Client: The target is a YhcH/YjgK/YiaL family protein from Gammaproteobacteria.

Target sequence: MIIGHVDTLQLAGLPGVLLAILSRPDCALSALQHRDDGRWQPEGEDWYCTIGPAMTQPGSQRHTEYHNDWLDIQLMLDGEEEINADPLPQVHPDFVEKKPDLFIVPSPHLTQSIRLLPGYFAVLFPGEPHQALCAVGQPAGVRKAVFKIPRTLISENM

Starting minibinder: SRYRRAFIDFLADPANRRHFERLAARLAARGDPDGSYETLFLLYAGVIVAARGDNPPRQRRAYRAFEEFLEVVAGDPDARLLRAALRRALRRHQ

Predicted complex (target, then binder):
């Protein structure tokens, strides 16, 4: 789990592949804020980004999930959210795969709370449980970019 | 744009919030087998976010997407009322 801001990418301690992705001109905060909603994948890349609106809810109404084969970079574009997470993996073979590579954690233990404002991001590695889109105060609409990076791109040499 | 002003009026009316909440509750009670609950929240968030910006093409797309979805679920009386209110709000800002 890594927390950072796009104006100080080199201070976040990002793996070189992730630093290269977020340093692209078409991944600048203003470029992402002006990009249309939807899934976007640059030609020849194995990662993709989904940009769009989402609704925050009280944490009691938000599921906790993890991924096995993909990393998340969750970047706020407009509004704010709280992400509850933990650096210790909470993986179990019996947990439900609600969607491809999306596993539900039924009784999570989440010790970290991450507030994302525009330009802030969180990196969530495979196995790390996270409960995204928790409201800061009242439920609100936000706009966010979610990068999906295959774990094989990190070359397991993290 | 006329879409942005329509969204502001639509979101400010507490009757529309109540219609949204009743529709959401009924979609949730069915267990959401076709993803309509998730879609409702995505599209409602799209209207909220579009109301804060100054991007007319995005505002037009948010309107069309939400309006078309409310037609798909128009078997629900609150979906019909939401659609009518959204269309009425747009007509006011010709």
């Amino acid at each position: 789990m890594i927390i950072g801001h796009v104006d100080t990418l080199q201070l976040a301690g990002l793996p070189g592949v992730l630093l290269a992705i977020l340093s692209r001109p078409d991944c600048a905060l203003s470029a992402l804020q002006h990009r249309d909603d939807g899934r976007w994948q640059p030609e020849g890349e194995d990662w993709y980004c989904t940009i769009g609106p989402a609704m925050t809810q009280p944490g009691s109404q938000r599921h906790t999930e993890y991924h096995n084969d993909w990393l998340d970079i969750q970047l706020m574009l407009d509004g704010e959210e709280e992400i509850n997470a933990d650096p210790l993996p909470q993986v179990h073979p019996d947990f439900v795969e609600k969607k491809p590579d999306l596993f539900i954690v039924p009784s999570p233990h989440l010790t970290q709370s991450i507030r994302l404002l525009p330009g802030y991001f969180a990196v969530l590695f495979p196995g790390e449980p996270h409960q995204a889109l928790c409201a800061v105060g009242q439920p609100a609409g936000v706009r966010k970019a979610v990068f999906k990076i295959p774990r094989t791109l990190i070359s397991e040499n993290m | 744009s006329r879409y942005r002003r329509a969204f502001i009026d639509f979101l400010a009316d507490p009757a529309n919030r109540r219609h949204f909440e009743r529709l959401a509750a009924r979609l949730a009670a069915r267990g959401d087998p076709d993803g309509s609950y998730e879609t409702l929240f995505l599209l409602y968030a799209g209207v909220i976010v579009a109301a804060r910006g100054d991007n007319p093409p995005r505002q037009r797309r948010a309107y069309r997407a939400f309006e078309e979805f409310l037609e798909v679920v128009a078997g629900d009386p609150d979906a019909r009322l939401l659609r009518a209110a959204l269309r009425r709000a747009l007509r006011r800002h010709q």

Consultant: Every structure and outcome here is computed, not measured, with each effect drawn from comparing the scores of predicted interfaces.

Client: With the starting binder as the reference, what does Arg52→Lys do?

Consultant: Arg52, on binder helix 3, forms a salt bridge with target Asp78 and a hydrogen bond to the backbone of target Gly141. The variant is a far poorer predicted binder, with no reliable placement on the target. Lysine keeps the charge, so arginine's reach and branched tip probably matter.

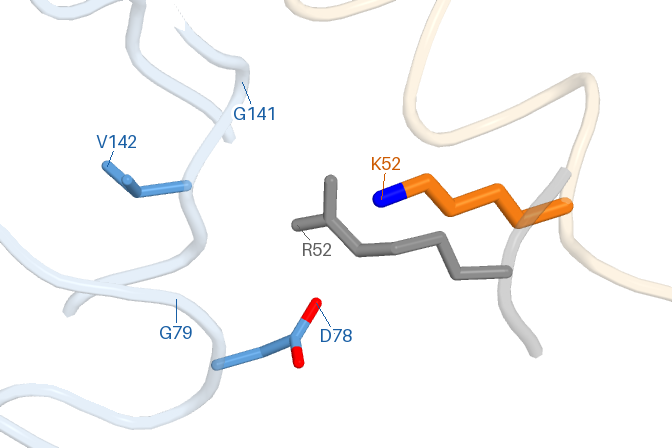
Arg52→Lys near target Asp78 and Gly141, with the old side chain gray, the new one orange and target residues blue. Here and below, any dashes link polar atoms that lie close in one sampled model; some don't hold up in repeat predictions, and the text doesn't count them.

Client: What about Ala45→Gln + Val49→Ser?

Consultant: Both sit on helix 3, Ala45 against target Pro53, Ala54 and Met55, and Val49 against target Gly141, Val142 and Arg143. The pair is far inferior by the score, and its docking is uncertain. Glutamine may crowd the interface while serine gives up nonpolar contact, but their effects cannot be separated.

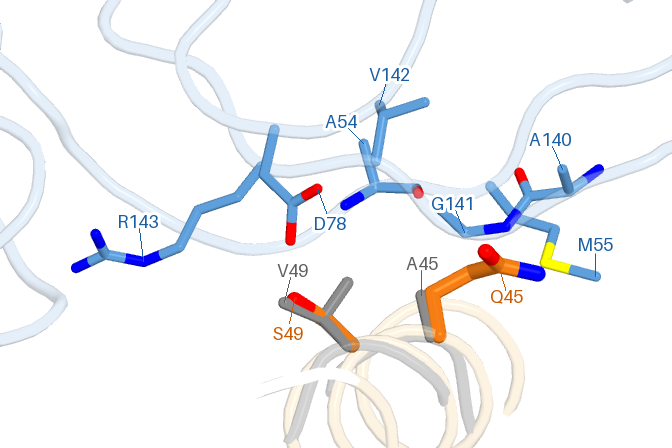
Ala45→Gln + Val49→Ser, overlaid on the reference pose, near target Met55 and Val142.

Client: And Ala45→Met alone?

Consultant: This replaces the methyl group facing target Pro53, Ala54 and Met55. The variant is expected to be a much weaker binder. No convincing complex emerges, suggesting too little room for a long side chain, even a nonpolar one.

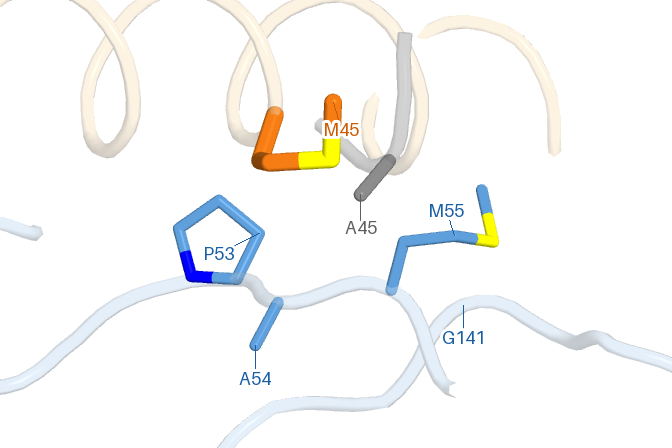
Ala45→Met beside target Pro53, Ala54 and Met55.

Client: How does Ala45→Thr + Arg61→Lys fare?

Consultant: It changes that same alanine along with Arg61 on helix 4, which makes a salt bridge to target Asp36. By the score it is far inferior, with no dependable pose. Threonine's branch may not fit, or lysine may pair less well with the aspartate.

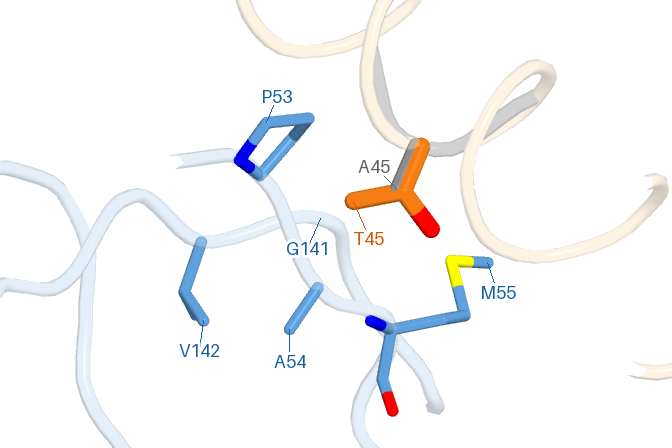
Ala45→Thr, overlaid on the reference pose, near target Pro53, Ala54 and Met55.

Client: What happens with Tyr44→Met?

Consultant: Tyr44, on helix 3, rests against target Met55. The swap gives a much poorer predicted binder whose position is unresolved. A broad ring plausibly covers the target methionine better than a flexible chain does.

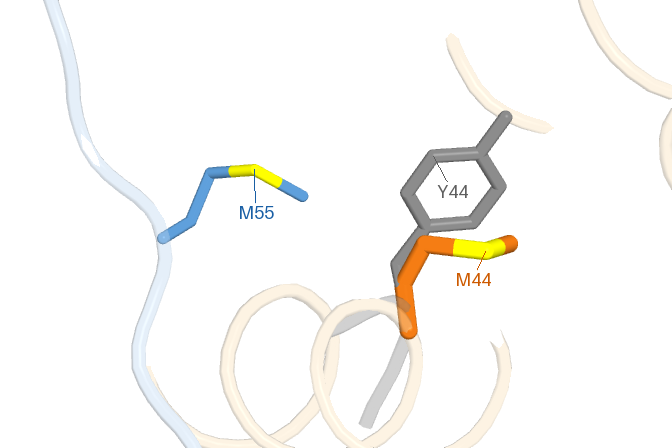
Tyr44→Met beside target Met55.

Client: And Arg52→Asn?

Consultant: The arginine links target Asp78 and Gly141. A far weaker binder is expected, and no trustworthy pose appears. Asparagine can form hydrogen bonds, but it is neutral and probably too short to span those partners.

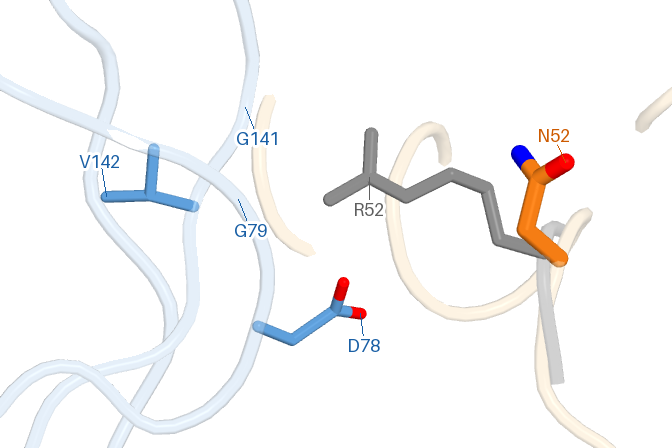
Arg52→Asn, overlaid on the reference pose, near target Asp78 and Gly141.

Client: What does Val49→Gln do?

Consultant: Val49 lies along the target stretch from Gly141 to Arg143. This variant is greatly inferior by the score and cannot be placed with confidence. A longer, polar side chain seems ill suited to such close packing.

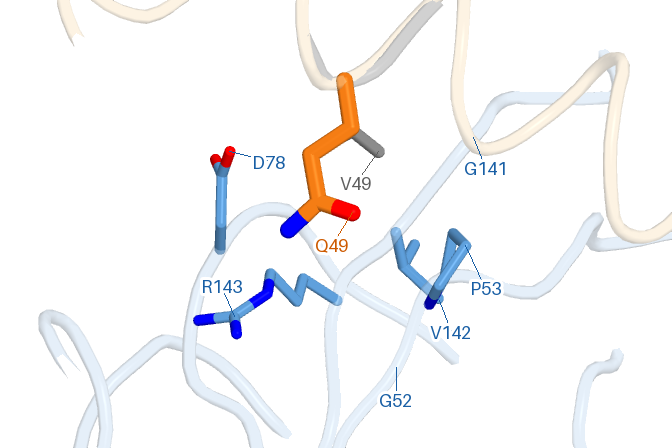
Val49→Gln, overlaid on the reference pose, near target Gly141, Val142 and Arg143.

Client: How about Ala45→Val?

Consultant: Ala45 nestles against the target strand from Pro53 to Met55. Valine makes a far poorer predicted binder, without a settled pose. Even a small gain in bulk appears to be too much here.

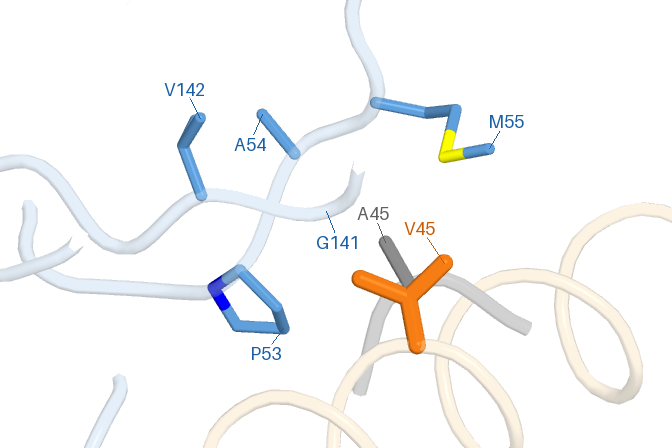
Ala45→Val beside target Pro53, Ala54 and Met55.

Client: And Arg61→His?

Consultant: Arg61 pairs with target Asp36. With histidine, the design is expected to be a much weaker binder, and its docking becomes unreliable. Histidine is shorter and mostly neutral, though this result alone cannot show whether losing arginine or adding the ring is responsible.

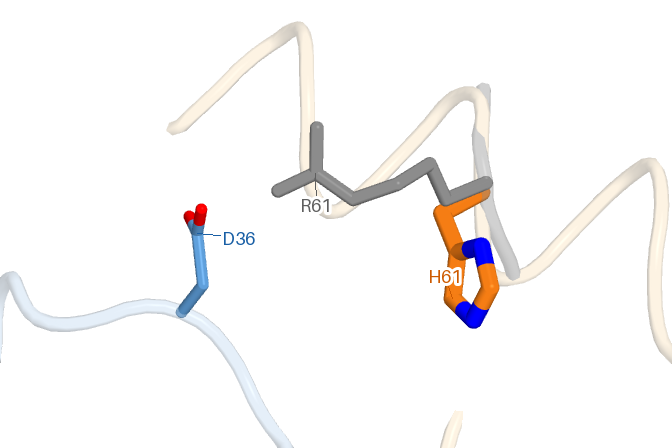
Arg61→His near target Asp36.

Client: What about Arg61→Ser?

Consultant: This removes the same partner of target Asp36. The variant is about level by the score, so the reference stays. Ser61 makes no lasting target contact, which suggests the salt bridge is dispensable. Its loss therefore does not explain the histidine result.

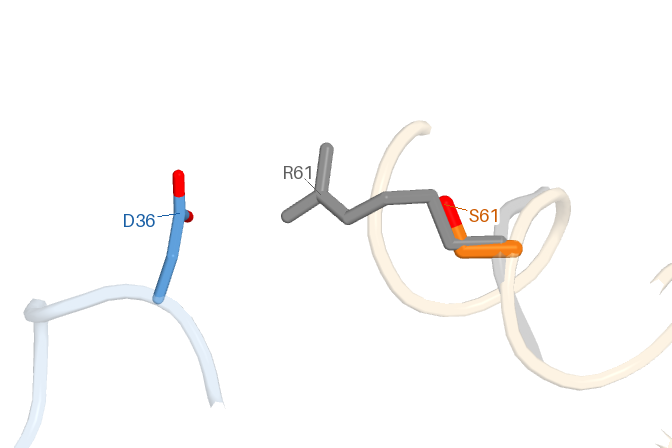
Arg61→Ser near target Asp36.

Client: What does Pro57→Arg do?

Consultant: Pro57, on helix 4, has no consistent contact with the target. The variant is a better predicted binder and becomes the reference. Arg57 forms a salt bridge with target Asp36, adding positive charge beside that acidic loop residue. Replacing proline may also steady the helix.

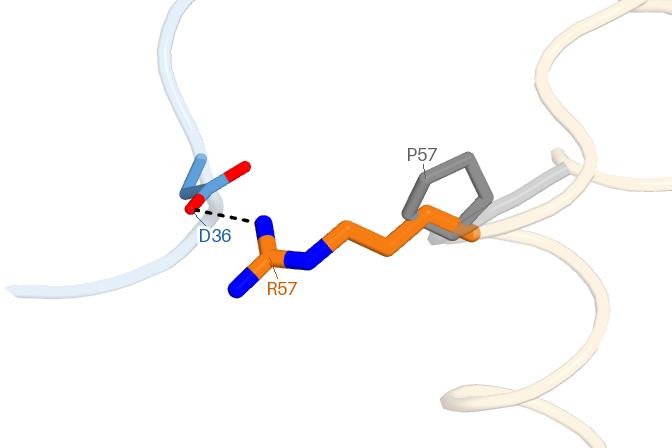
Pro57→Arg near target Asp36.

Client: With Arg57 in place, how does Val49→Leu fare?

Consultant: Valine sits against the target strand around Val142 and Arg143. Leucine is far inferior by the score, leaving no credible bound arrangement. Since it is also nonpolar, size and shape are the likely problem.

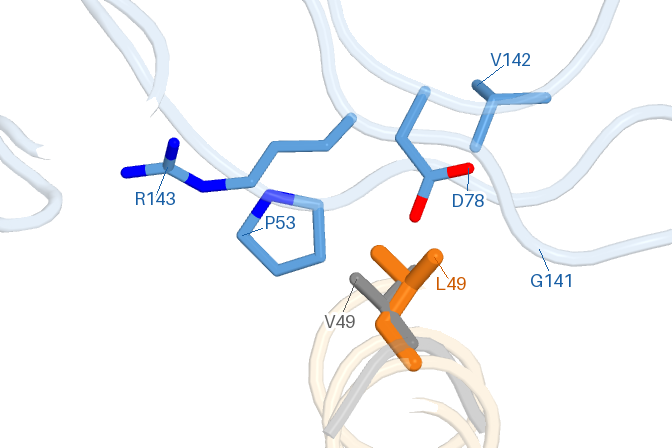
Val49→Leu beside target Gly141, Val142 and Arg143.

Client: And Leu42→Phe + Ala45→Val?

Consultant: Leu42, on helix 3, only grazes target Pro53, while Ala45 fits against target Pro53 through Met55. Together the swaps yield a much poorer predicted binder with an uncertain pose. Ala45→Val is already damaging alone, so this says little about phenylalanine.

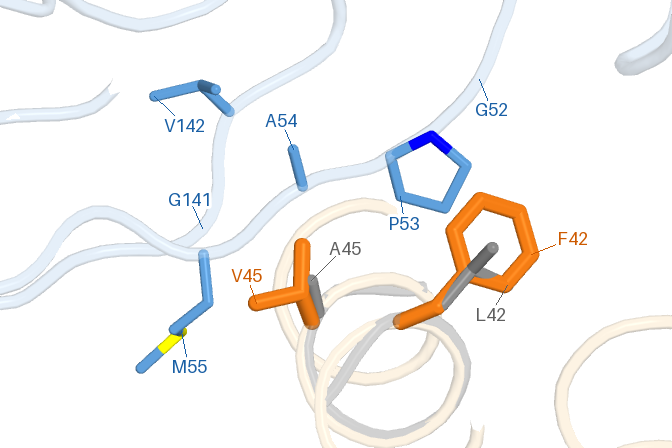
Leu42→Phe + Ala45→Val, overlaid on the reference pose, near target Pro53 and Met55.

Client: What about Ala28→Arg + Leu42→Tyr?

Consultant: Ala28, on helix 2, has no regular target partner, and Leu42 just brushes target Pro53. This variant is superior by the score, and both swaps enter the reference. Tyr42 lies against Pro53, and binder Arg58 regains a hydrogen bond to the backbone of target Arg35, also seen in the starting design. Arg28 makes no stable contact. Aromatic rings often pack well on proline, making tyrosine a plausible contributor, but neither swap is tested alone.

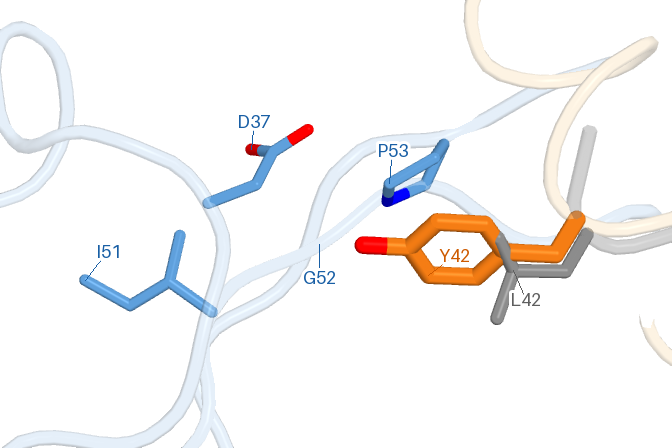
Leu42→Tyr near target Asp37 and Pro53.

Client: What happens with Tyr42→Phe?

Consultant: Tyr42 covers target Pro53, and the swap removes only its hydroxyl. A weaker binder is expected, so tyrosine stays. Phe42 still meets Pro53, and binder Tyr44 recovers a contact with target Met55 that the reference lacks, but the bond from binder Arg58 to target Arg35 disappears. The hydroxyl seems to help, perhaps by influencing how the binder sits, though it has no identified partner.

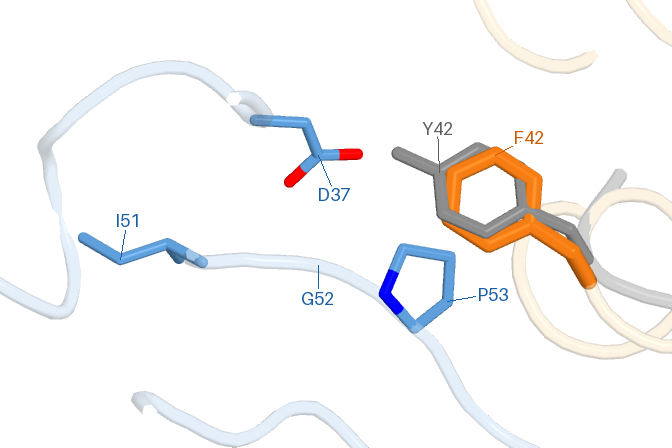
Tyr42→Phe near target Asp37 and Pro53.

Client: And Phe41→Leu?

Consultant: Phe41, on helix 3, leans on target Met55. Leucine gives a better predicted binder, which becomes the reference. Leu41 keeps that contact, binder Tyr44 rejoins Met55, and binder Arg28 reaches target Gln61, while binder Val49 loses touch with target Gly141. The smaller side chain may let its neighbours settle more comfortably.

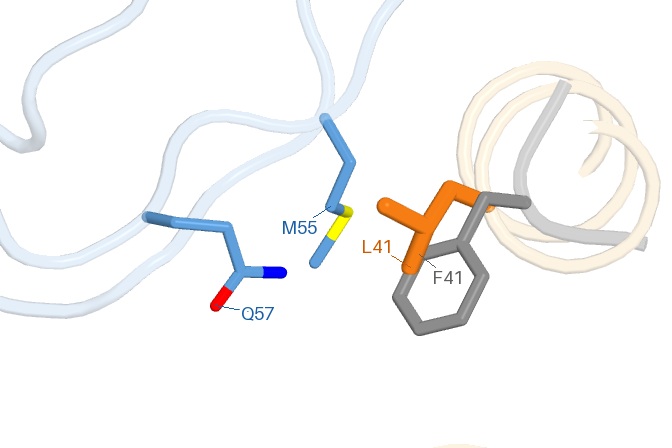
Phe41→Leu near target Met55 and Gln57.

Client: How does Arg52→Ser fare?

Consultant: Arg52 still holds target Asp78 and the Gly141 backbone. Serine leaves the design far inferior by the score, with no clear docking position. It presumably lacks both the charge and the length for those interactions.

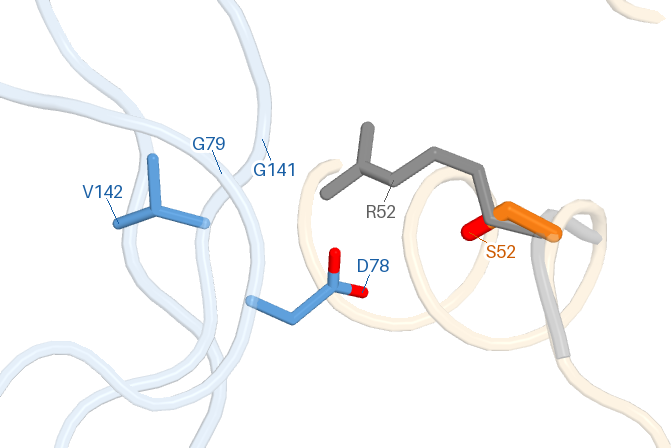
Arg52→Ser, overlaid on the reference pose, near target Asp78 and Gly141.

Client: What about Ala45→Leu?

Consultant: Ala45 remains tucked against target Pro53, Ala54 and Met55. The variant is expected to be a far weaker binder, and no reliable complex forms in the prediction. Leucine probably pushes the helix away from the target strand.

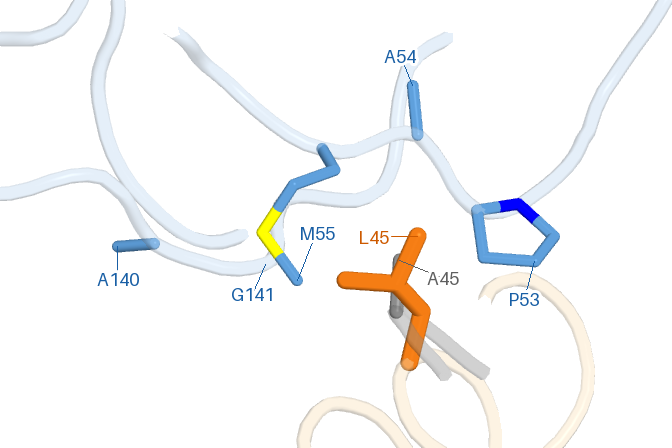
Ala45→Leu beside target Pro53, Ala54 and Met55.

Client: Which design ranks highest overall?

Consultant: The one carrying Ala28→Arg + Phe41→Leu + Leu42→Tyr + Pro57→Arg. It is a far better predicted binder than the start, with a confidently modelled interface.

Its sequence: SRYRRAFIDFLADPANRRHFERLAARLRARGDPDGSYETLLYLYAGVIVAARGDNPRRQRRAYRAFEEFLEVVAGDPDARLLRAALRRALRRHQ

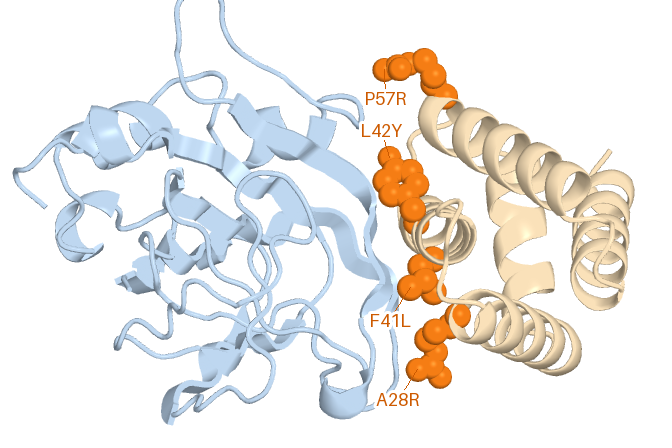
The whole final complex, with the target pale blue, the binder pale orange and side chains that differ from the start as orange spheres.

Client: What does this target want from a binder?

Consultant: The predictions favor a closely fitted helix 3, with tiny Ala45 against target Pro53 through Met55, compact Val49 against target Val142 and Arg143, and Arg52 joining target Asp78 to the Gly141 backbone. Around target Met55 they favor leucine over phenylalanine at binder position 41 and tyrosine over methionine at 44. Binder Ile48 also packs there, though no variant tests it. Over target Pro53, they prefer tyrosine at 42, hydroxyl included.

On helix 4, they favor Arg57 beside target Asp36. Binder Arg61 shares that partner, but serine does about as well. Binder Arg58, also untested, bonds to the backbone of target Gln33 and Arg35 despite the nearby positive charge of target Arg143.

By these predictions, the things to avoid are anything larger than alanine at 45, longer side chains at 49, histidine at 61, and replacing Arg52, even with lysine.